# A nanobody against a ricin B lectin domain from Galerina marginata

The surface this nanobody covers is built mainly from β-strands, bordered by loops and dotted with acidic side chains. It belongs to a ricin B lectin domain-containing protein from Galerina marginata. All structures and binding effects described here come from prediction rather than experiment.

Target sequence: MSLAPGIYLIRNRKTGFYIVPNNKTSSGDLVTTIKIGDQVPKEAKLTVSVDRTGVYTIESDSNLSVADSGKTDKNGKRYLEWQEGDYQWSIKAASTGLWNIKLVNDPKFAADNFTIGRNVILVENGDASETRWEFVSSG

Starting nanobody: QVQLVESGGGLVQVGGSLRLSCVVSGSNFKNAKVGWYRQAPGKRREMVADIRSDGDASYAGSVKGRFTISRDNAKKTSYLQMNNVKPEDTGVYYCRLKGFIIYWGQGTQVTVSS

Predicted starting complex, target first:
């Protein structure tokens, strides 16, 4: 089973929070999650694209991509940031309706960091619920 | 079927100029974002520039002010004007067409020599 490309809200299974850039997000800013109330902001609608080899990108409506920063924060957590250009992801079904977002050639998985900071980080254990993401069609 | 054909690569002297072209067939070119990426041996493919359907362009910091991306929707063609080239600009340059499906060209070699 593969994820169809499209426009999605991306929600964490553990936290229920969504990956959303804010209206001032610039290249280099942290990828964070927020709680969405009754009104879905347009910024929450992310474009998921795929190439012929099954490699994905995740992009905001302001032309920024979800990317591995290659950096660690002061707590030793490798984090994601919004970047210009594309960044390649492997998106694989983890269970019915839930997906892992993983580096293409590395067993590191995007996880909602539900401690201080509310940033999305990379972890090595893809089985934890904070590494499980729901892609909710927004179209 | 969608095809992307790059051309215009070759050998260029440091400080010189080169213009790359990418001709697209078999797609709805005018609604897609077009980009140029490059890859040097042993390095990851990196973004150089892209241009949205509305003409809004973005550039990598390493090429800003030296390279210009453009598109001609009637000809289904994107151009990358490379000015004041440097040795670090050497690599294979790939055209990329991005809608929900991403298509890549086969690449064109650019070699900057002293």
């Amino acid at each position: 089973m593969s994820l169809a490309p499209g426009i999605y809200l991306i929600r964490n299974r553990k936290t229920g929070f969504y990956i959303v850039p804010n209206n001032k997000t610039s290249s280099g800013d942290l990828v964070t999650t927020i709680k969405i109330g009754d009104q879905v902001p347009k910024e929450a609608k992310l474009t998921v694209s795929v190439d012929r080899t099954g490699v994905y990108t995740i992009e905001s409506d302001s032309n920024l991509s979800v990317a591995d920063s290659g950096k660690t924060d002061k707590n030793g957590k490798r984090y994601l940031e919004w970047q210009e250009g594309d960044y390649q992801w492997s998106i694989k079904a983890a269970s019915t309706g839930l997906w892992n977002i993983k580096l293409v050639n590395d067993p590191k998985f995007a996880a909602d960091n539900f401690t201080i900071g509310r940033n999305v980080i990379l972890v090595e254990n893809g089985d934890a619920s904070e590494t499980r993401w729901e892609f909710v069609s927004s179209g | 079927q969608v095809q992307l054909v790059e051309s215009g690569g070759g050998l260029v002297q440091v400080g010189g100029s080169l213009r790359l072209s990418c001709v697209v067939s078999g797609s709805n070119f005018k609604n897609a974002k077009v980009g140029w990426y490059r890859q040097a041996p042993g390095k990851r493919r990196e973004m150089v520039a892209d241009i949205r359907s509305d003409g809004d362009a973005s550039y990598a910091g390493s090429v800003k002010g030296r390279f210009t991306i453009s598109r001609d929707n009637a000809k289904k063609t994107s151009y990358l004007q490379m000015n004041n080239v440097k040795p670090e600009d050497t690599g294979v340059y790939y055209c990329r067409l991005k809608g929900f499906i991403i298509y890549w060209g086969q690449g064109t070699q650019v070699t900057v020599s002293s």

Numbering runs sequentially along each chain, without an antibody scheme. The binder's CDR3 lies along the target strand bearing Ser49, Val50 and Asp51, while its CDR1, CDR2 and framework meet the area around target Glu59, Asn63 and Asp86. Each variant edits the binder and is compared with the working design, the best one so far.

## 1. F100V

Phe100 in CDR3 rests on target Pro5, Gly6, Ile7 and Thr47, and forms a backbone hydrogen bond with Val50. With valine, the modelled interaction gets much weaker, and no reliable pose emerges. Valine is hydrophobic but probably too short to cover this patch.

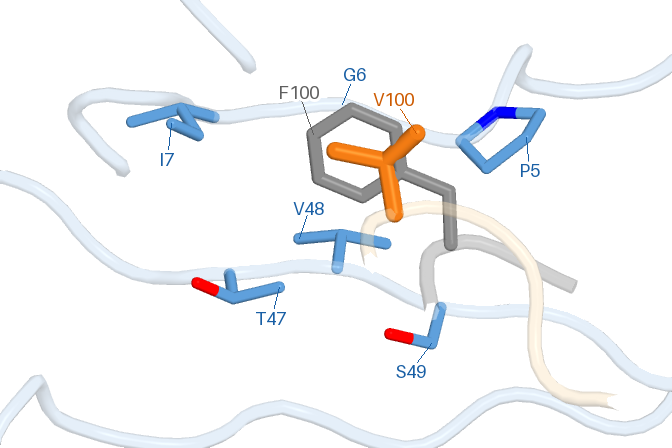
F100V near target Pro5, Gly6, Ile7 and Thr47, with the old side chain gray, the new one orange and target residues blue. Here and below, any dashes link polar atoms that lie close in one sampled model; the text follows the consensus of the predictions, so the two can differ.

## 2. I102L

Ile102, also in CDR3, lies against target Ser49, Val50 and Asp51 and pairs its backbone with Val50. Leucine is expected to hurt. It keeps all these contacts, so they do not explain the loss; isoleucine's β-branching may better suit an extended backbone.

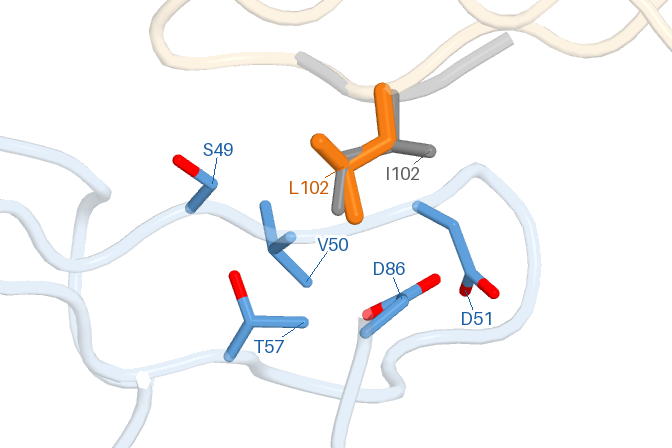
I102L beside target Ser49, Val50 and Asp51.

## 3. K98Y

CDR3's Lys98 hydrogen-bonds to target Thr57 and forms salt bridges with Glu59 and Asp86. The predicted effect of tyrosine is strongly negative, leaving the binder's placement uncertain. A bulky, neutral ring presumably cannot replace a flexible cation between carboxylates.

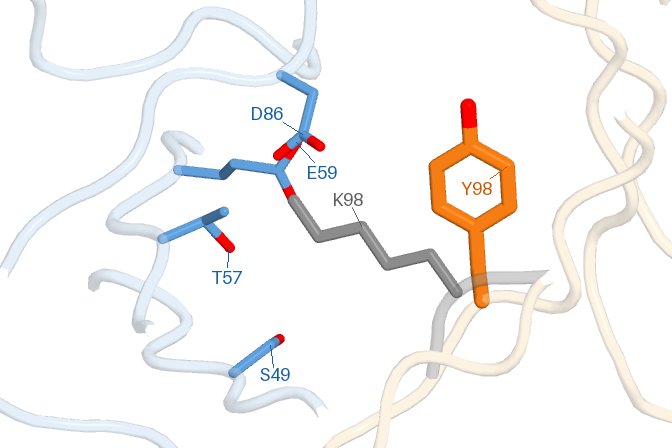
K98Y among target Thr57, Glu59 and Asp86.

## 4. F100E

Glutamate replaces the ring that covers target Pro5, Gly6, Ile7 and Thr47. The modelled interaction gets weaker. Glu100 keeps the backbone bond to Val50 but packs only against Pro5, suggesting that its chain replaces just part of the ring's surface.

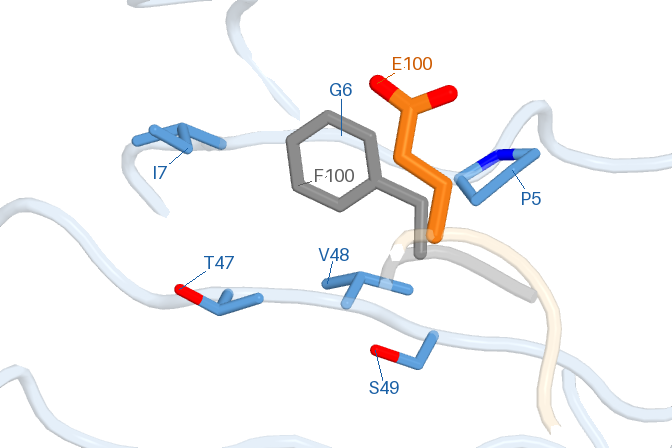
F100E near target Pro5, Gly6, Ile7 and Thr47.

## 5. R52F

The binder's Arg52, in CDR2, leans on target Asn63. With phenylalanine the prediction is essentially unchanged, and arginine stays. The ring also meets Asn63, and binder Tyr37 gains a hydrogen bond to Asp86. A positive charge seems dispensable here.

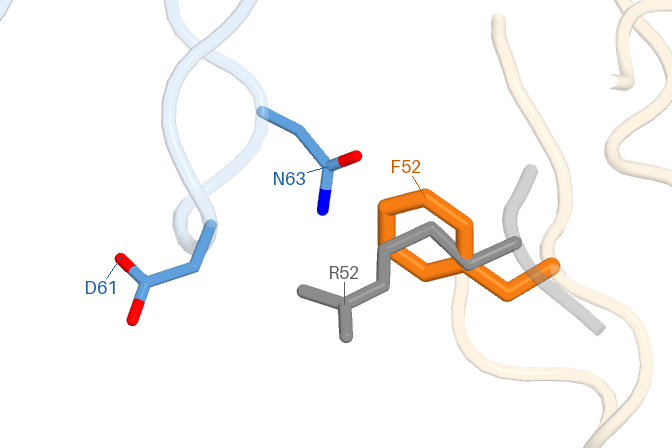
R52F beside target Asp61 and Asn63.

## 6. Y59H

Tyr59 of the binder's CDR2 only grazes target Glu84. Histidine is predicted to make little difference and is not adopted. It has no lasting target contact, but there was probably little to lose.

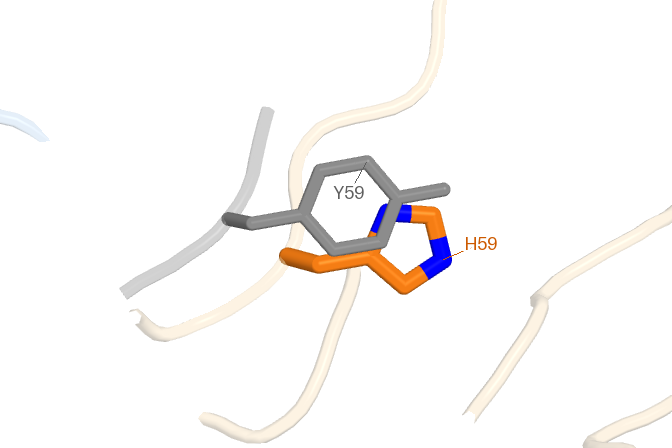
Y59H, with no target residue close enough to be drawn.

## 7. I102P

Proline replaces the isoleucine lying along target Ser49 to Asp51. This is expected to hurt badly, and the complex has no dependable pose. Proline lacks an amide hydrogen and constrains the backbone, which likely disrupts pairing with Val50.

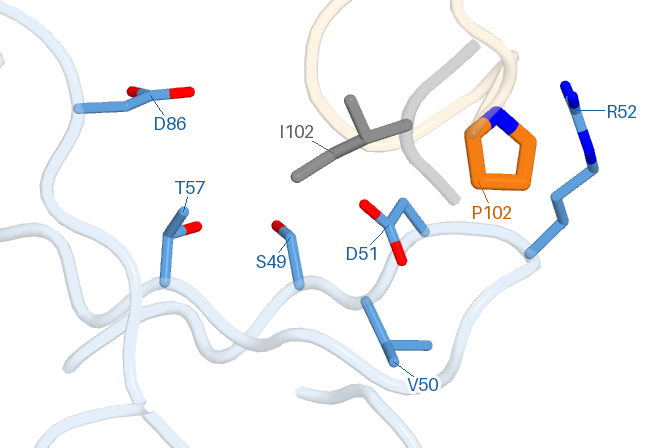
I102P laid onto the earlier design's pose, near target Ser49, Val50 and Asp51.

## 8. I102F

Phenylalanine takes the same seat against target Ser49, Val50 and Asp51. The predicted effect is negative. The ring retains isoleucine's contacts and reaches Thr57, but binder Lys98 loses its salt bridge to Asp86. The extra bulk may disturb that neighbouring charge pair.

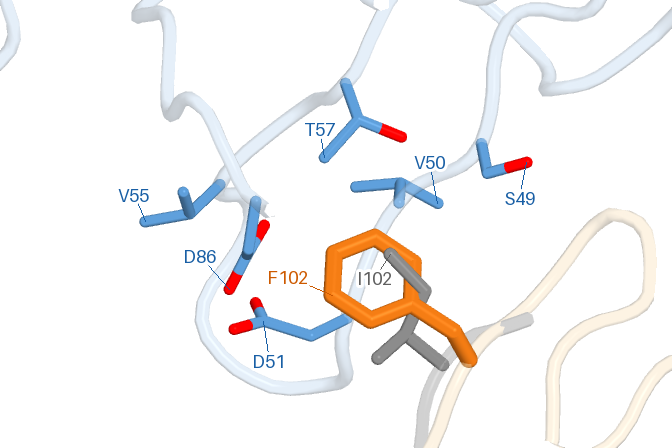
I102F near target Ser49, Val50, Asp51, Thr57 and Asp86.

## 9. N31L

Asn31 in CDR1 has no persistent contact with the target. With leucine the modelled interaction gets stronger, and N31L enters the working design. Leu31 makes no lasting contact either, so the interface offers no explanation; an effect on loop shape is possible.

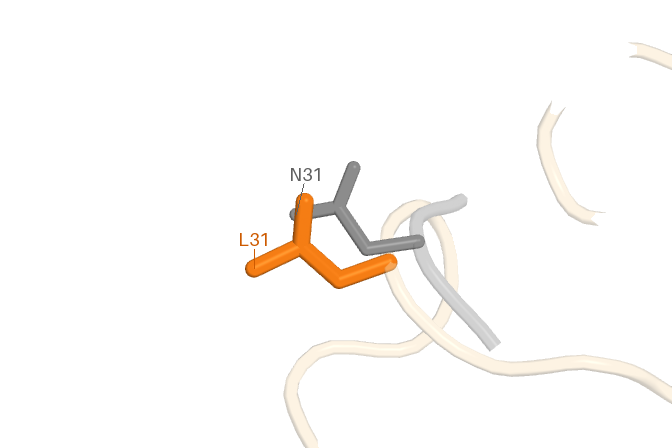
N31L, with no target residue close enough to be drawn.

## 10. Y103S

Tyr103, at the end of CDR3, brushes target Arg52. Serine is expected to hurt. That contact disappears, binder Tyr37 loses its hydrogen bond to the Asp86 backbone, and binder Met47 leaves Glu84 and Gly85. The tyrosine may help set the angle at which the framework meets the target.

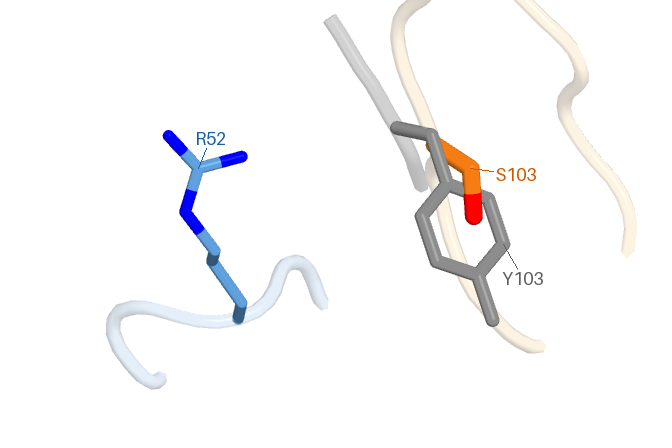
Y103S beside target Arg52.

## 11. G99L

Gly99 in CDR3 hydrogen-bonds through its backbone to target Ser49. Leucine makes the modelled interaction weaker. The bond survives, but the binder loses the Tyr37 bond to the Asp86 backbone, along with packing of Met47 on Glu84 and Arg96 on Asp86. Perhaps glycine allows a loop conformation that seats the rest of the binder.

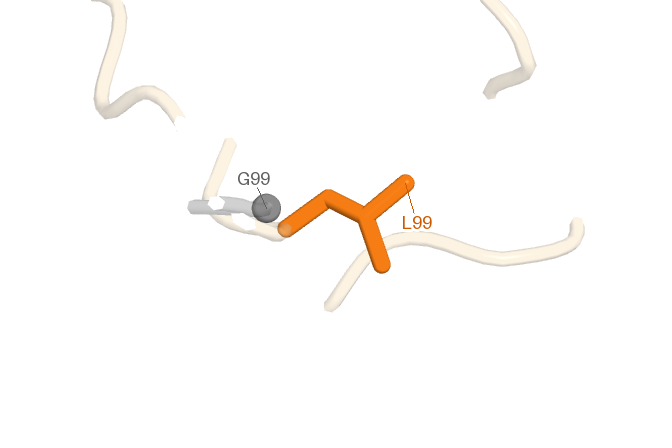
G99L, with no target residue close enough to be drawn.

## 12. F100S

Serine replaces the phenylalanine over target Pro5, Gly6, Ile7 and Thr47. The predicted effect is severely negative, with no trustworthy pose. Both short replacements fare worse than glutamate, so reach appears to matter here, with the broad aromatic ring the best of those tried.

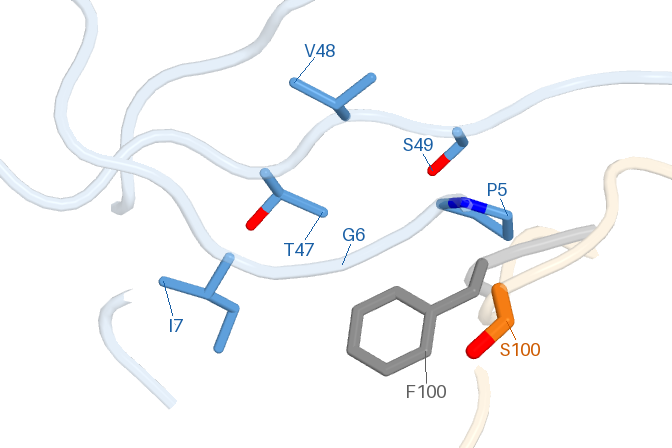
F100S near target Pro5, Gly6, Ile7 and Thr47.

## 13. K33R

Lys33 in CDR1 forms a salt bridge with target Glu59 and both hydrogen-bonds to and rests against Asn63. Arginine is expected to help and joins the working design. It keeps the bridge and the packing, though not the hydrogen bond. Elsewhere, target Arg52 gains a hydrogen bond from the backbone of binder Val2 and packing from Tyr103. The longer cation may let the binder settle differently while still holding Glu59.

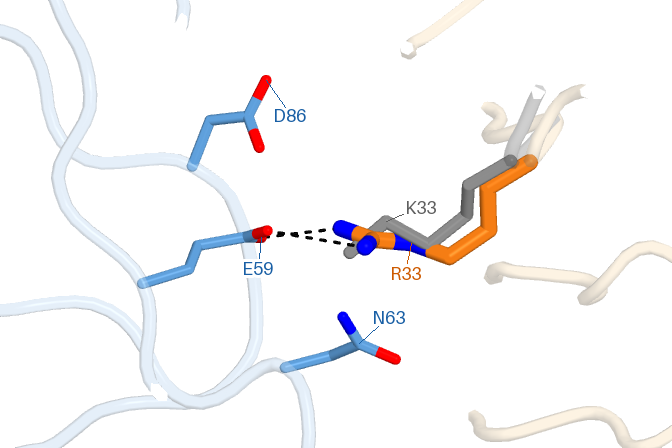
K33R near target Glu59, Asn63 and Asp86.

## 14. S58V

Ser58 in CDR2 makes no stable contact with the target. The predicted effect of valine is positive, and the edit is carried forward. Val58 just reaches target Glu84, too light a touch to explain the gain securely. Its preference for β-structure might contribute.

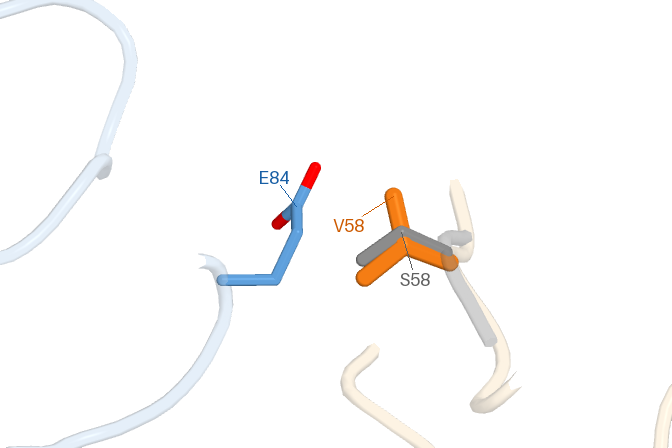
S58V beside target Glu84.

## 15. R52H

In the working design, binder Arg52 only skims target Asn63. With histidine the modelled interaction gets weaker, so arginine remains. His52 skims Asn63 too, and binder Val58 packs against Glu84. These contacts do not account for the loss, and charge alone is an unconvincing reason, since phenylalanine was tolerated in the starting design.

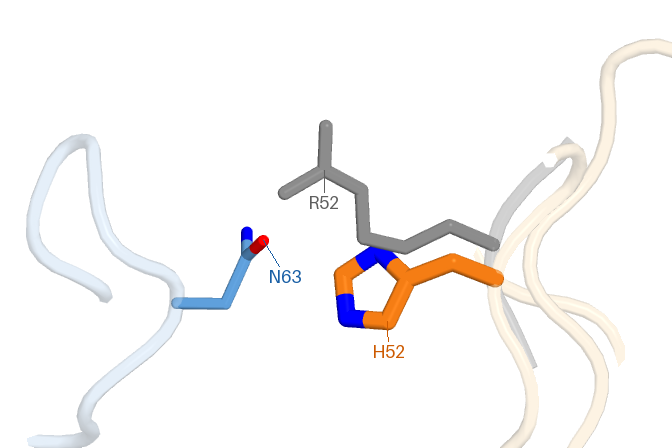
R52H beside target Asn63.

## What this target wants

The best design is N31L+K33R+S58V, with a confidently modelled interface and predicted binding far better than at the start.

Final nanobody: QVQLVESGGGLVQVGGSLRLSCVVSGSNFKLARVGWYRQAPGKRREMVADIRSDGDAVYAGSVKGRFTISRDNAKKTSYLQMNNVKPEDTGVYYCRLKGFIIYWGQGTQVTVSS

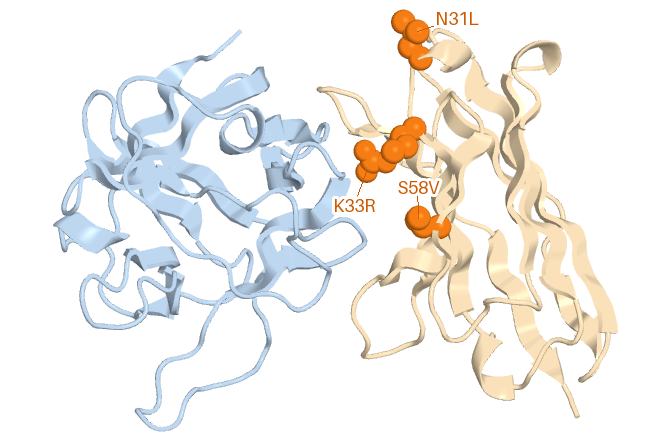
The final complex, with the target pale blue, the binder pale orange and side chains that differ from the start as orange spheres.

The predictions favor keeping CDR3 as it began. Binder Phe100 spreads an aromatic ring over target Pro5, Gly6, Ile7 and Thr47, and Ile102 fits a β-branched hydrophobic side chain along Ser49 to Asp51. Both pair their backbones with Val50. Glycine is preferred at binder position 99, and tyrosine at 103 against target Arg52.

The acidic patch favors long cations: binder Lys98 between target Glu59 and Asp86, and Arg33 against Glu59. Binder Arg96, Tyr37, Met47 and Arg44 engage the target loop from Glu84 to Tyr87, though none was varied. At the margins, Leu31 and Val58 are expected to help, for reasons that remain unclear.

The predictions argue most strongly against short side chains at binder position 100, tyrosine at 98 and proline at 102. They also disfavor glutamate at 100, leucine or phenylalanine at 102, leucine at 99, serine at 103 and histidine at 52.